Designing a minibinder against a PemK-like protein

The target is a PemK-like protein, a relative of bacterial toxins that cleave RNA. Its site combines a helix bearing hydrophobic and acidic side chains with neighbouring strands and loops.

Target sequence: MMEFNIFDILYVKTNVNTSARSHVQQIERPVVIIQNDSGNKFAPTLIVMCLTSKIKKVEQPTHEVIKASKSNGLKCDSMVLGEQIFTIDKRDVVEKWGNIDNEEDRLLVEKCFLANLYGKKKIRVEELA

The starting binder has 63 residues and two main helices: MLTKKEKKKEIKKEFRKEAQKMYEAYEKLVKKYGPNSKEVRKYLPQLIVDYIRLRQKYLEALR

Predicted complex (target, then binder):
Amino acid sequence: MMEFNIFDILYVKTNVNTSARSHVQQIERPVVIIQNDSGNKFAPTLIVMCLTSKIKKVEQPTHEVIKASKSNGLKCDSMVLGEQIFTIDKRDVVEKWGNIDNEEDRLLVEKCFLANLYGKKKIRVEELA
Amino acid sequence: MLTKKEKKKEIKKEFRKEAQKMYEAYEKLVKKYGPNSKEVRKYLPQLIVDYIRLRQKYLEALR
């Protein structure tokens, strides 16, 4: 049985509501778990933020680059997309790649989430997708 | 009275106002205890849940 921990890097295939424009989009990409471990153990769902290997717009406050490492399992350096935060079903997880295990990178992930609360000019409603 | 575009703009504005209130509450804890403190880090899981609920509310309103 797959075990989930906060800051795990997972590869997922899931359908999400991104914005009113697309109704439902399928995403297939790495994500990072930001849900606490009580939720990770007992809930049927996970709260995650997407990652991308397309490193653009690094100035956006919800974007931070995480370097690939053996422990986190990323295939290449990847950017967290904090504005792409979703609740997903555990059944949509394809595999676990690793865990972000160093404090510096964990703080960067947390900062990506927190930017959703204050960054009104750079975080449009479309980015709720 | 309001157009669909104007109504959506008002909904987005209200979402930002609510999110800003959440950030200000978080910042008060940071000022009191420090950004890496046990107190702030314990608060973060609840803040994430609250934000997800807020976001879902406003996504539904934008539909």
């Amino acid at each position: 049985m797959m075990e989930f921990n906060i800051f795990d890097i997972l590869y997922v295939k899931t359908n999400v509501n991104t914005s009113a424009r697309s109704h439902v989009q399928q995403i297939e990409r790495p994500v990072v778990i930001i849900q606490n471990d009580s939720g990770n153990k007992f809930a049927p769902t996970l709260i995650v933020m997407c990652l991308t290997s397309k490193i653009k717009k690094v100035e956006q406050p919800t974007h931070e680059v995480i370097k690939a490492s053996k422990s986190n399992g990323l295939k290449c350096d990847s950017m967290v997309l904090g504005e792409q935060i979703f609740t997903i079903d555990k059944r949509d997880v394809v595999e676990k790649w690793g865990n972000i295990d160093n404090e510096e990178d964990r703080l960067l992930v947390e900062k990506c989430f927190l930017a959703n609360l204050y960054g009104k000019k750079k975080i449009r409603v479309e980015e709720l997708a | 009275m309001l157009t669909k575009k104007e109504k959506k703009k008002e909904i987005k504005k209200e979402f930002r106002k609510e999110a800003q209130k959440m950030y200000e509450a978080y910042e008060k804890l940071v000022k009191k205890y420090g950004p890496n403190s046990k107190e702030v880090r314990k608060y973060l899981p609840q803040l994430i849940v609250d934000y997800i609920r807020l976001r879902q509310k406003y996504l539904e309103a934008l539909r």

Every structure and binding effect described here is computed, not measured. Each design mutates the parent sequence, meaning the best binder so far.

1. Binder Y23 rests on target L117 and Y118, R41 forms salt bridges with target E103 and E110, and R53 has no stable contact. Is predicted binding worse or better with Y23F/R41K/R53K? Prediction: Far worse, with no reliable bound pose. The mutations are conservative, but the shorter lysine may reach the two glutamates less well.

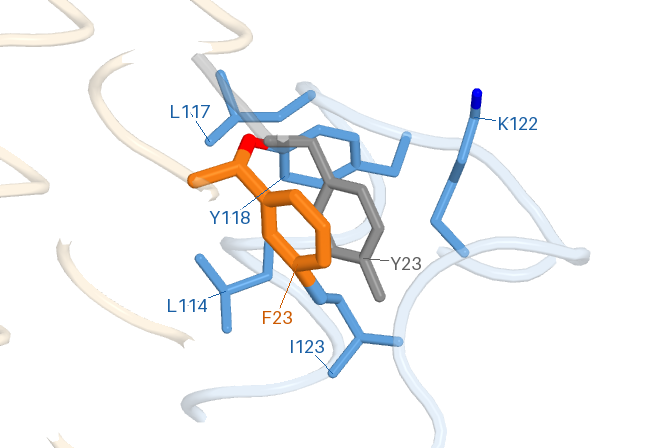
Y23F, with the old side chain gray, the new one orange, and target residues including L117 and Y118 blue. The close-ups each come from a single predicted structure, whose polar contacts are dashed; the text counts only contacts that most of the models share.

2. Binder R16 hydrogen-bonds to the backbone of target N116, and Y26 lies against target L114. Does R16L/Y26P leave modelled binding intact? Prediction: No, it impairs binding severely, and no clear pose emerges. Leucine's side chain cannot make that hydrogen bond, and proline probably disrupts the first helix.

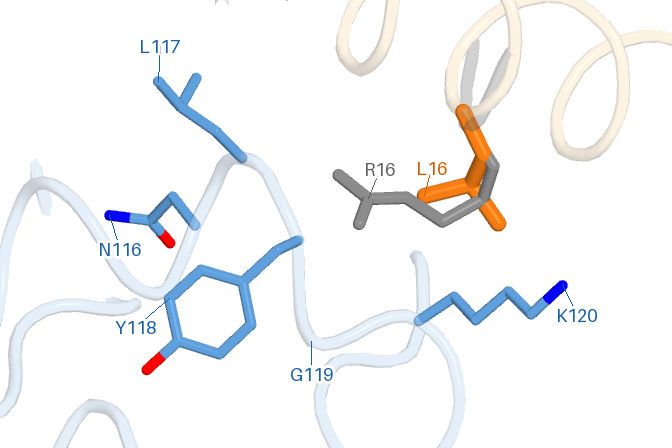
R16L overlaid on the parent's pose, near target N116 and L117.

3. Beside binder R16 and its backbone bond, F15 makes no lasting contact and Q20 grazes target L117 and Y118. Do the computations advise against F15L/R16N/Q20N? Prediction: Yes, binding drops sharply, leaving the binder's placement uncertain. Asparagine is short and a poor helix former, so two of them may cost both reach and stability.

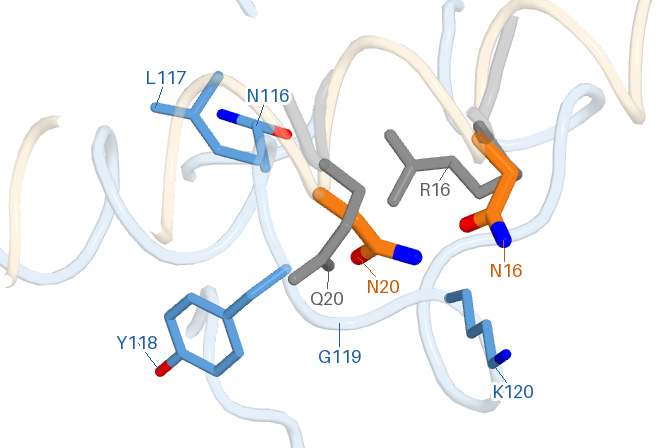
R16N/Q20N overlaid on the parent's pose, near target N116, L117 and Y118.

4. Binder R55 hydrogen-bonds to the backbone of target I85, while L59 has no regular partner. True or false: R55S/L59V would cost some predicted binding. Prediction: True, much is lost. Neither new residue holds a contact, and binder P45 loses target N36. Serine is probably too short to reach the strand's backbone, though valine could also weaken the helix.

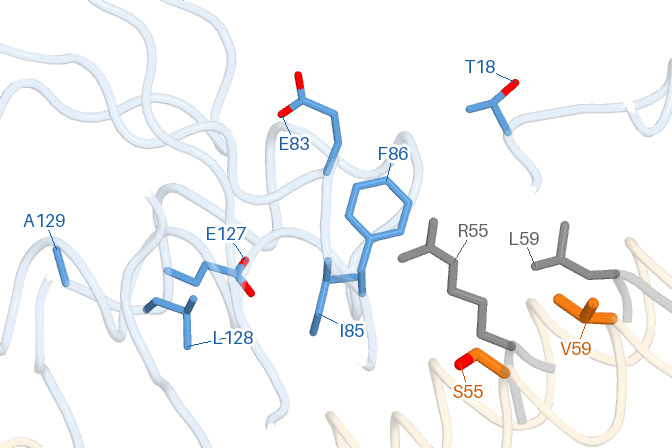
R55S/L59V with target E83, I85 and F86.

5. Binder M22 and Y23 both cover target L117, and Y23 also meets target Y118. Does M22I/Y23N weaken computed binding? Prediction: Yes, greatly, and no dependable complex forms. Replacing a ring with a small polar amide likely uncovers hydrophobic surface, and isoleucine may fit less easily than flexible methionine.

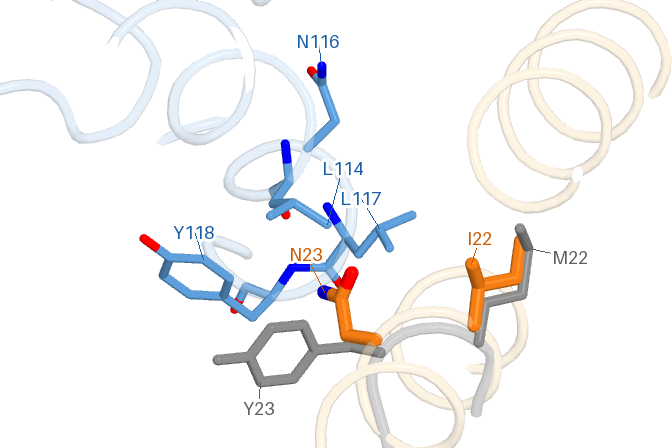
M22I/Y23N overlaid on the parent's pose, beside target L117 and Y118.

6. Binder I52 sits on target I47 and I85, and the terminal R63 brushes target N17. Is the I52L/R63S variant expected to hold on as well as before? Prediction: Yes, and even better, so it becomes the parent sequence. L52 keeps both partners, S63 has no stable contact, and binder R16 loses its backbone bond. Leucine may suit the helix and this hydrophobic strand surface better, but the contacts do not explain the gain.

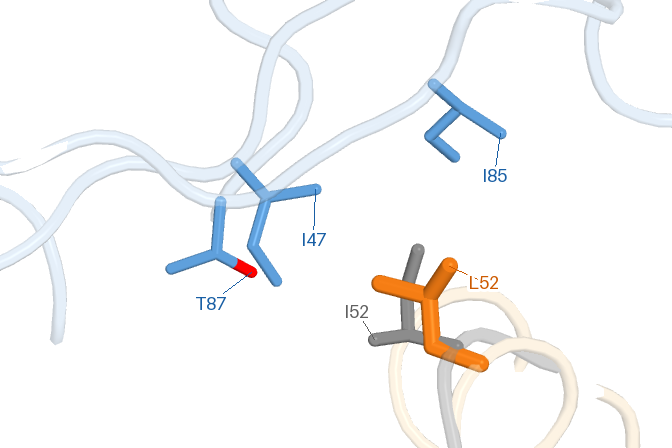
I52L with target I47, I85 and T87.

7. Binder L47 and Y51 press on target F113 and L117, Y51 also meets target N116, and L52 covers target I47 and I85. Is modelled binding worse or better with L47V/Y51H/L52I? Prediction: Much worse, without a trustworthy pose. The starting binder docks with I52, so suspicion falls mainly on the smaller valine and more polar histidine, which would bury less hydrophobic surface.

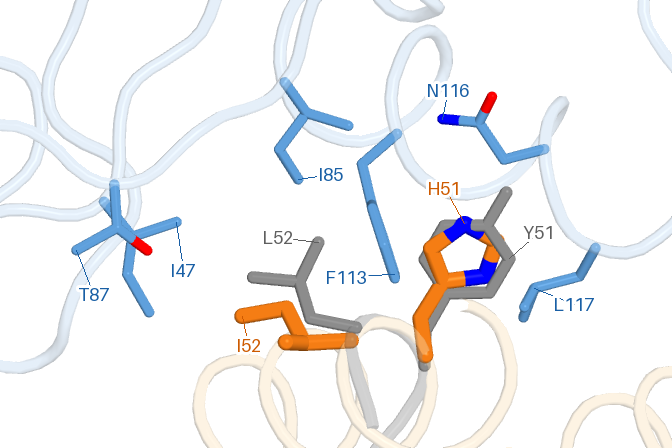
Y51H/L52I overlaid on the parent's pose, near target I47, I85, F113 and L117.

8. In this parent, binder R41 pairs with target E103, and I48 nestles against target I34 and F113. Does R41V/I48Y leave predicted binding intact? Prediction: No, it impairs binding badly, and the pose is unresolved. Valine cannot form a salt bridge, and tyrosine may be too bulky for the space isoleucine fills.

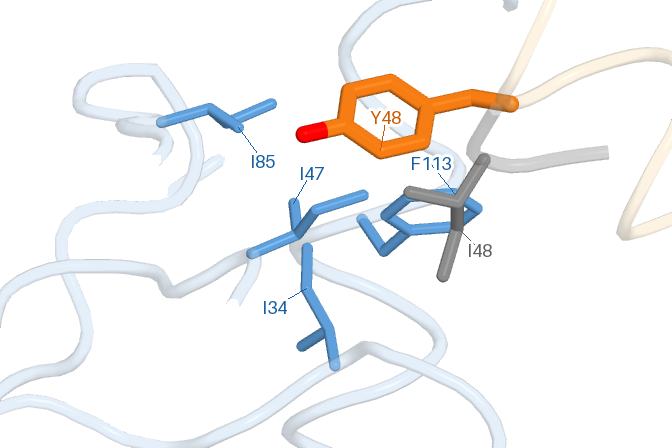
I48Y among target I34, I47, I85 and F113.

9. Binder L44 touches target E110 and F113, L52 touches target I47 and I85, and R55 bonds to the latter's backbone. Do the computations advise against L44Y/L52F/R55K? Prediction: Yes, binding drops steeply, with no convincing placement. Two added rings could crowd the second helix's contact face, and lysine may not reproduce arginine's hydrogen bond.

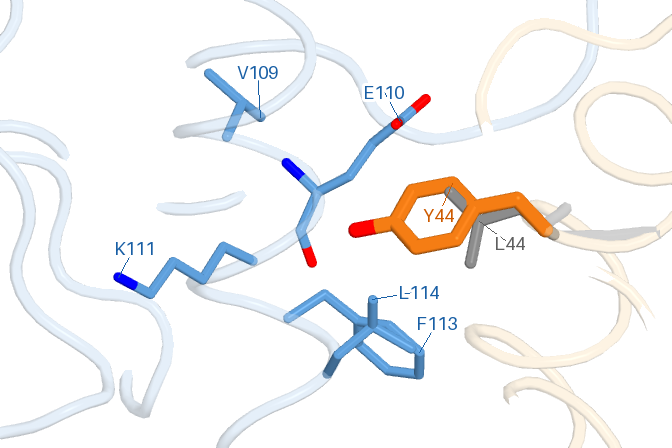
L44Y overlaid on the parent's pose, beside target E110, F113 and L114.

10. Binder Q20 only skims target L117 and Y118, while R41 forms a salt bridge with target E103. True or false: Q20N/R41A would cost some modelled binding. Prediction: True, the loss is large and no pose is dependable. All three designs that replace R41 fare badly, suggesting that its charge and reach matter, although each carries other mutations.

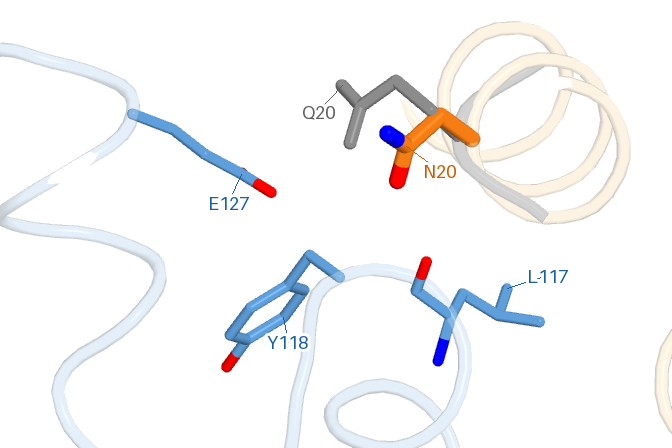
Q20N overlaid on the parent's pose, near target L117, Y118 and E127.

11. Binder Y23 contacts target L117 and Y118, E27 has no consistent partner, and P45 touches target N36. Does Y23F/E27Q/P45L weaken computed binding? Prediction: No, it strengthens it, giving the new parent sequence. F23 adds target L128, Q27 hydrogen-bonds to the backbone of target E127, and L45 adds target I6. Binder P35 also gains target A129, and L44 gains target L114. Leucine plausibly improves both helix and packing, though no single mutation can take the credit. Y23F, also present in design 1, is evidently tolerated in this setting.

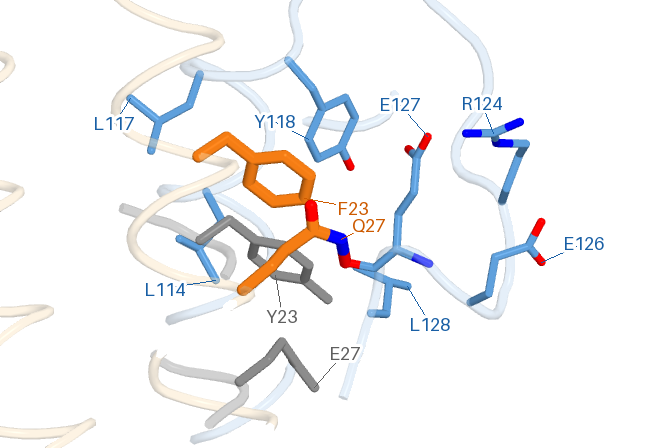
Y23F/E27Q with target L117, Y118, E127 and L128.

12. Neither binder R16 nor K31 now keeps a contact with the target. Is the R16V/K31S variant expected to hold on as well as before? Prediction: No, it holds on far less well, without a settled pose. The contacts do not explain this, but valine and serine both favor helices less than the residues they replace.

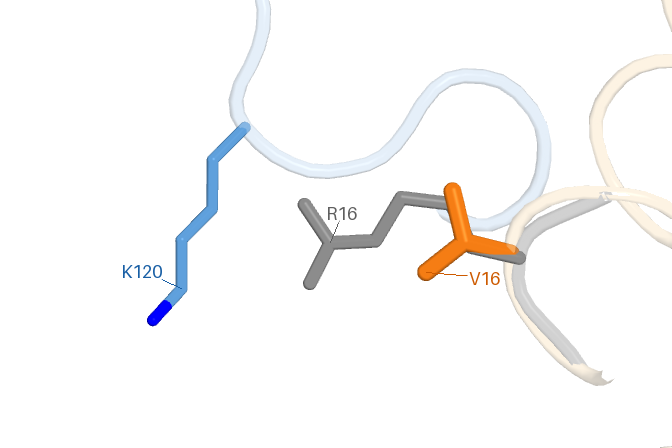
R16V overlaid on the parent's pose, with target K120.

13. Binder Q20 lies at the edge of target L117 and Y118, while F23 covers both and target L128. Is predicted binding worse or better with Q20E/F23I? Prediction: Far worse, and the binder cannot be placed reliably. Isoleucine probably cannot span what the ring does, and glutamate would bring a charge beside hydrophobic surface.

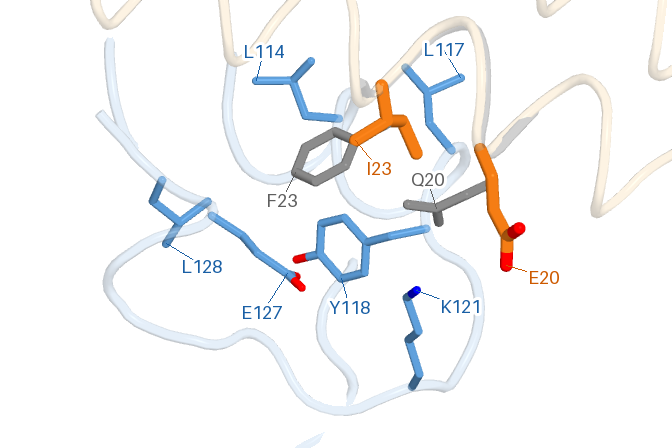
Q20E/F23I overlaid on the parent's pose, near target L117, Y118 and L128.

14. In the loop between the binder's helices, P35 touches target A129 and the binder's own N36 brushes target E103 and L107. Does P35L/N36K leave modelled binding intact? Prediction: Yes, and it improves it, so this becomes the parent sequence. L35 meets target L107, V125 and L128, K36 lies against target L107, and L45 gains target I34. Leucine and the hydrocarbon stem of lysine likely extend the hydrophobic interface.

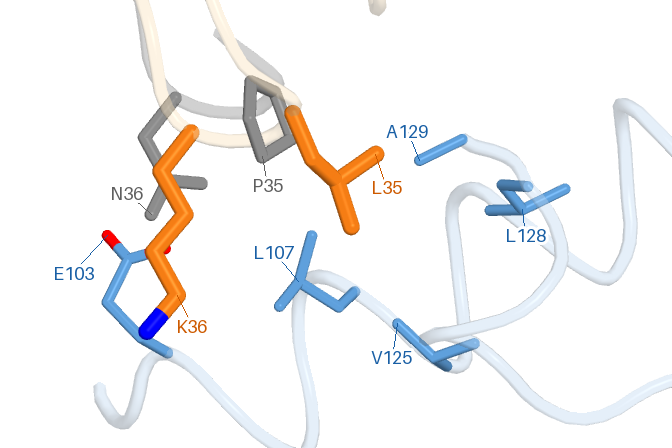
P35L/N36K with target E103, L107, V125 and L128.

15. Binder Y51 lies across target F113, N116 and L117, next to L52 on target I47 and I85. Do the computations advise against Y51T/L52K? Prediction: Yes, binding drops heavily and no clear pose remains. Threonine lacks the ring's breadth, and lysine would probably bury a charge against two isoleucines.

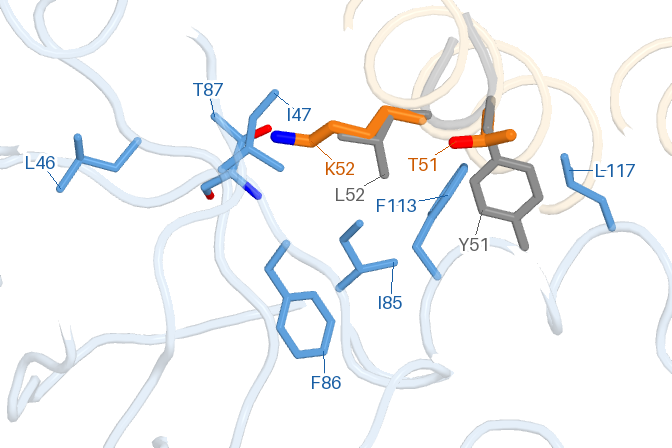
Y51T/L52K overlaid on the parent's pose, near target I47, I85, F113 and L117.

16. Binder K36 leans on target L107, and L59 now reaches target A20. True or false: K36F/L59A would cost some computed binding. Prediction: True, a great deal is lost, and the docking is uncertain. Alanine may fall short of the target, while a rigid ring may not fit where flexible lysine does.

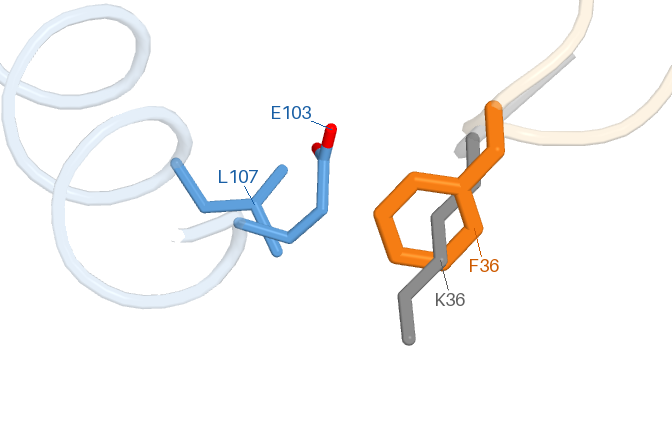
K36F with target E103 and L107.

17. Binder A19 sits against target L117, and L45 touches target I6, I34, Q35 and N36. Does A19D/L45I weaken predicted binding? Prediction: Yes, markedly, leaving no credible pose. Burying aspartate against leucine is a likely cause, though isoleucine's different branching may also disturb packing.

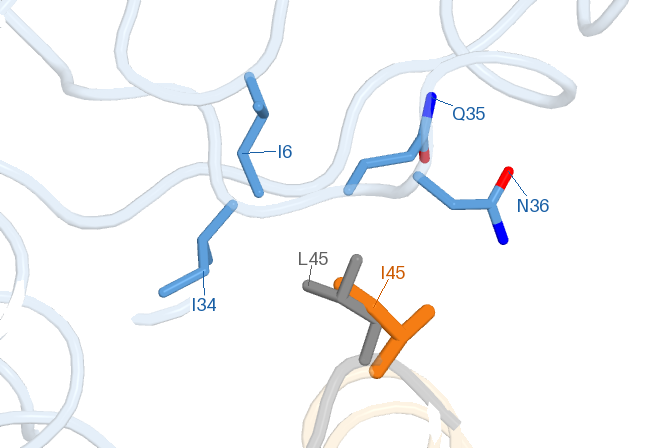
L45I overlaid on the parent's pose, beside target I6, I34, Q35 and N36.

The best binder is design 14, which carries Y23F/E27Q/P35L/N36K/P45L/I52L/R63S. It is predicted to bind far better than the start, with a confidently modelled interface.

Final sequence: MLTKKEKKKEIKKEFRKEAQKMFEAYQKLVKKYGLKSKEVRKYLLQLIVDYLRLRQKYLEALS

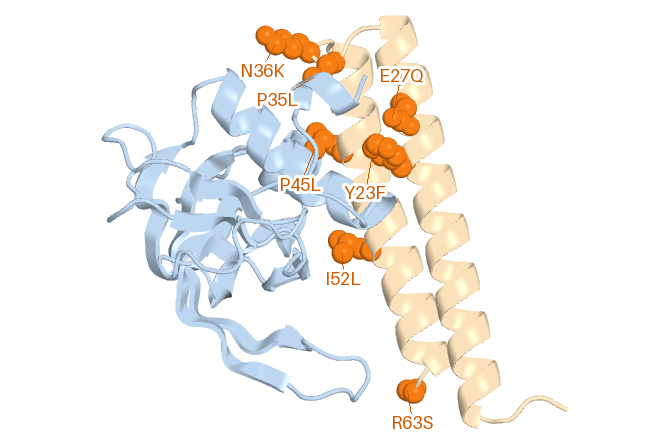
The final complex, with the target pale blue, the binder pale orange and side chains that differ from the start as orange spheres.

The predictions favor a broad hydrophobic face on the binder. On its first helix, small A19, flexible M22 and aromatic F23 surround target L117, while Y26 covers target L114. On the second, aliphatic L44, L47 and I48 join aromatic Y51 around target F113, and L52 covers target I47 and I85. Leucines at binder positions 35 and 45 widen this face, though each arrives alongside other mutations. Two arginines supply polar anchors: R41 pairs with target E103 and E110, despite the like charge of target R106 nearby, and R55 bonds to the backbone of target I85.

Judging from combined mutations, the predictions disfavor charges at binder positions 19 and 52, loss of the rings at 23 and 51, added rings at 36, 44, 48 and 52, and replacement of either anchoring arginine. They also suggest keeping poor helix formers out of the helices, even at positions that do not touch the target.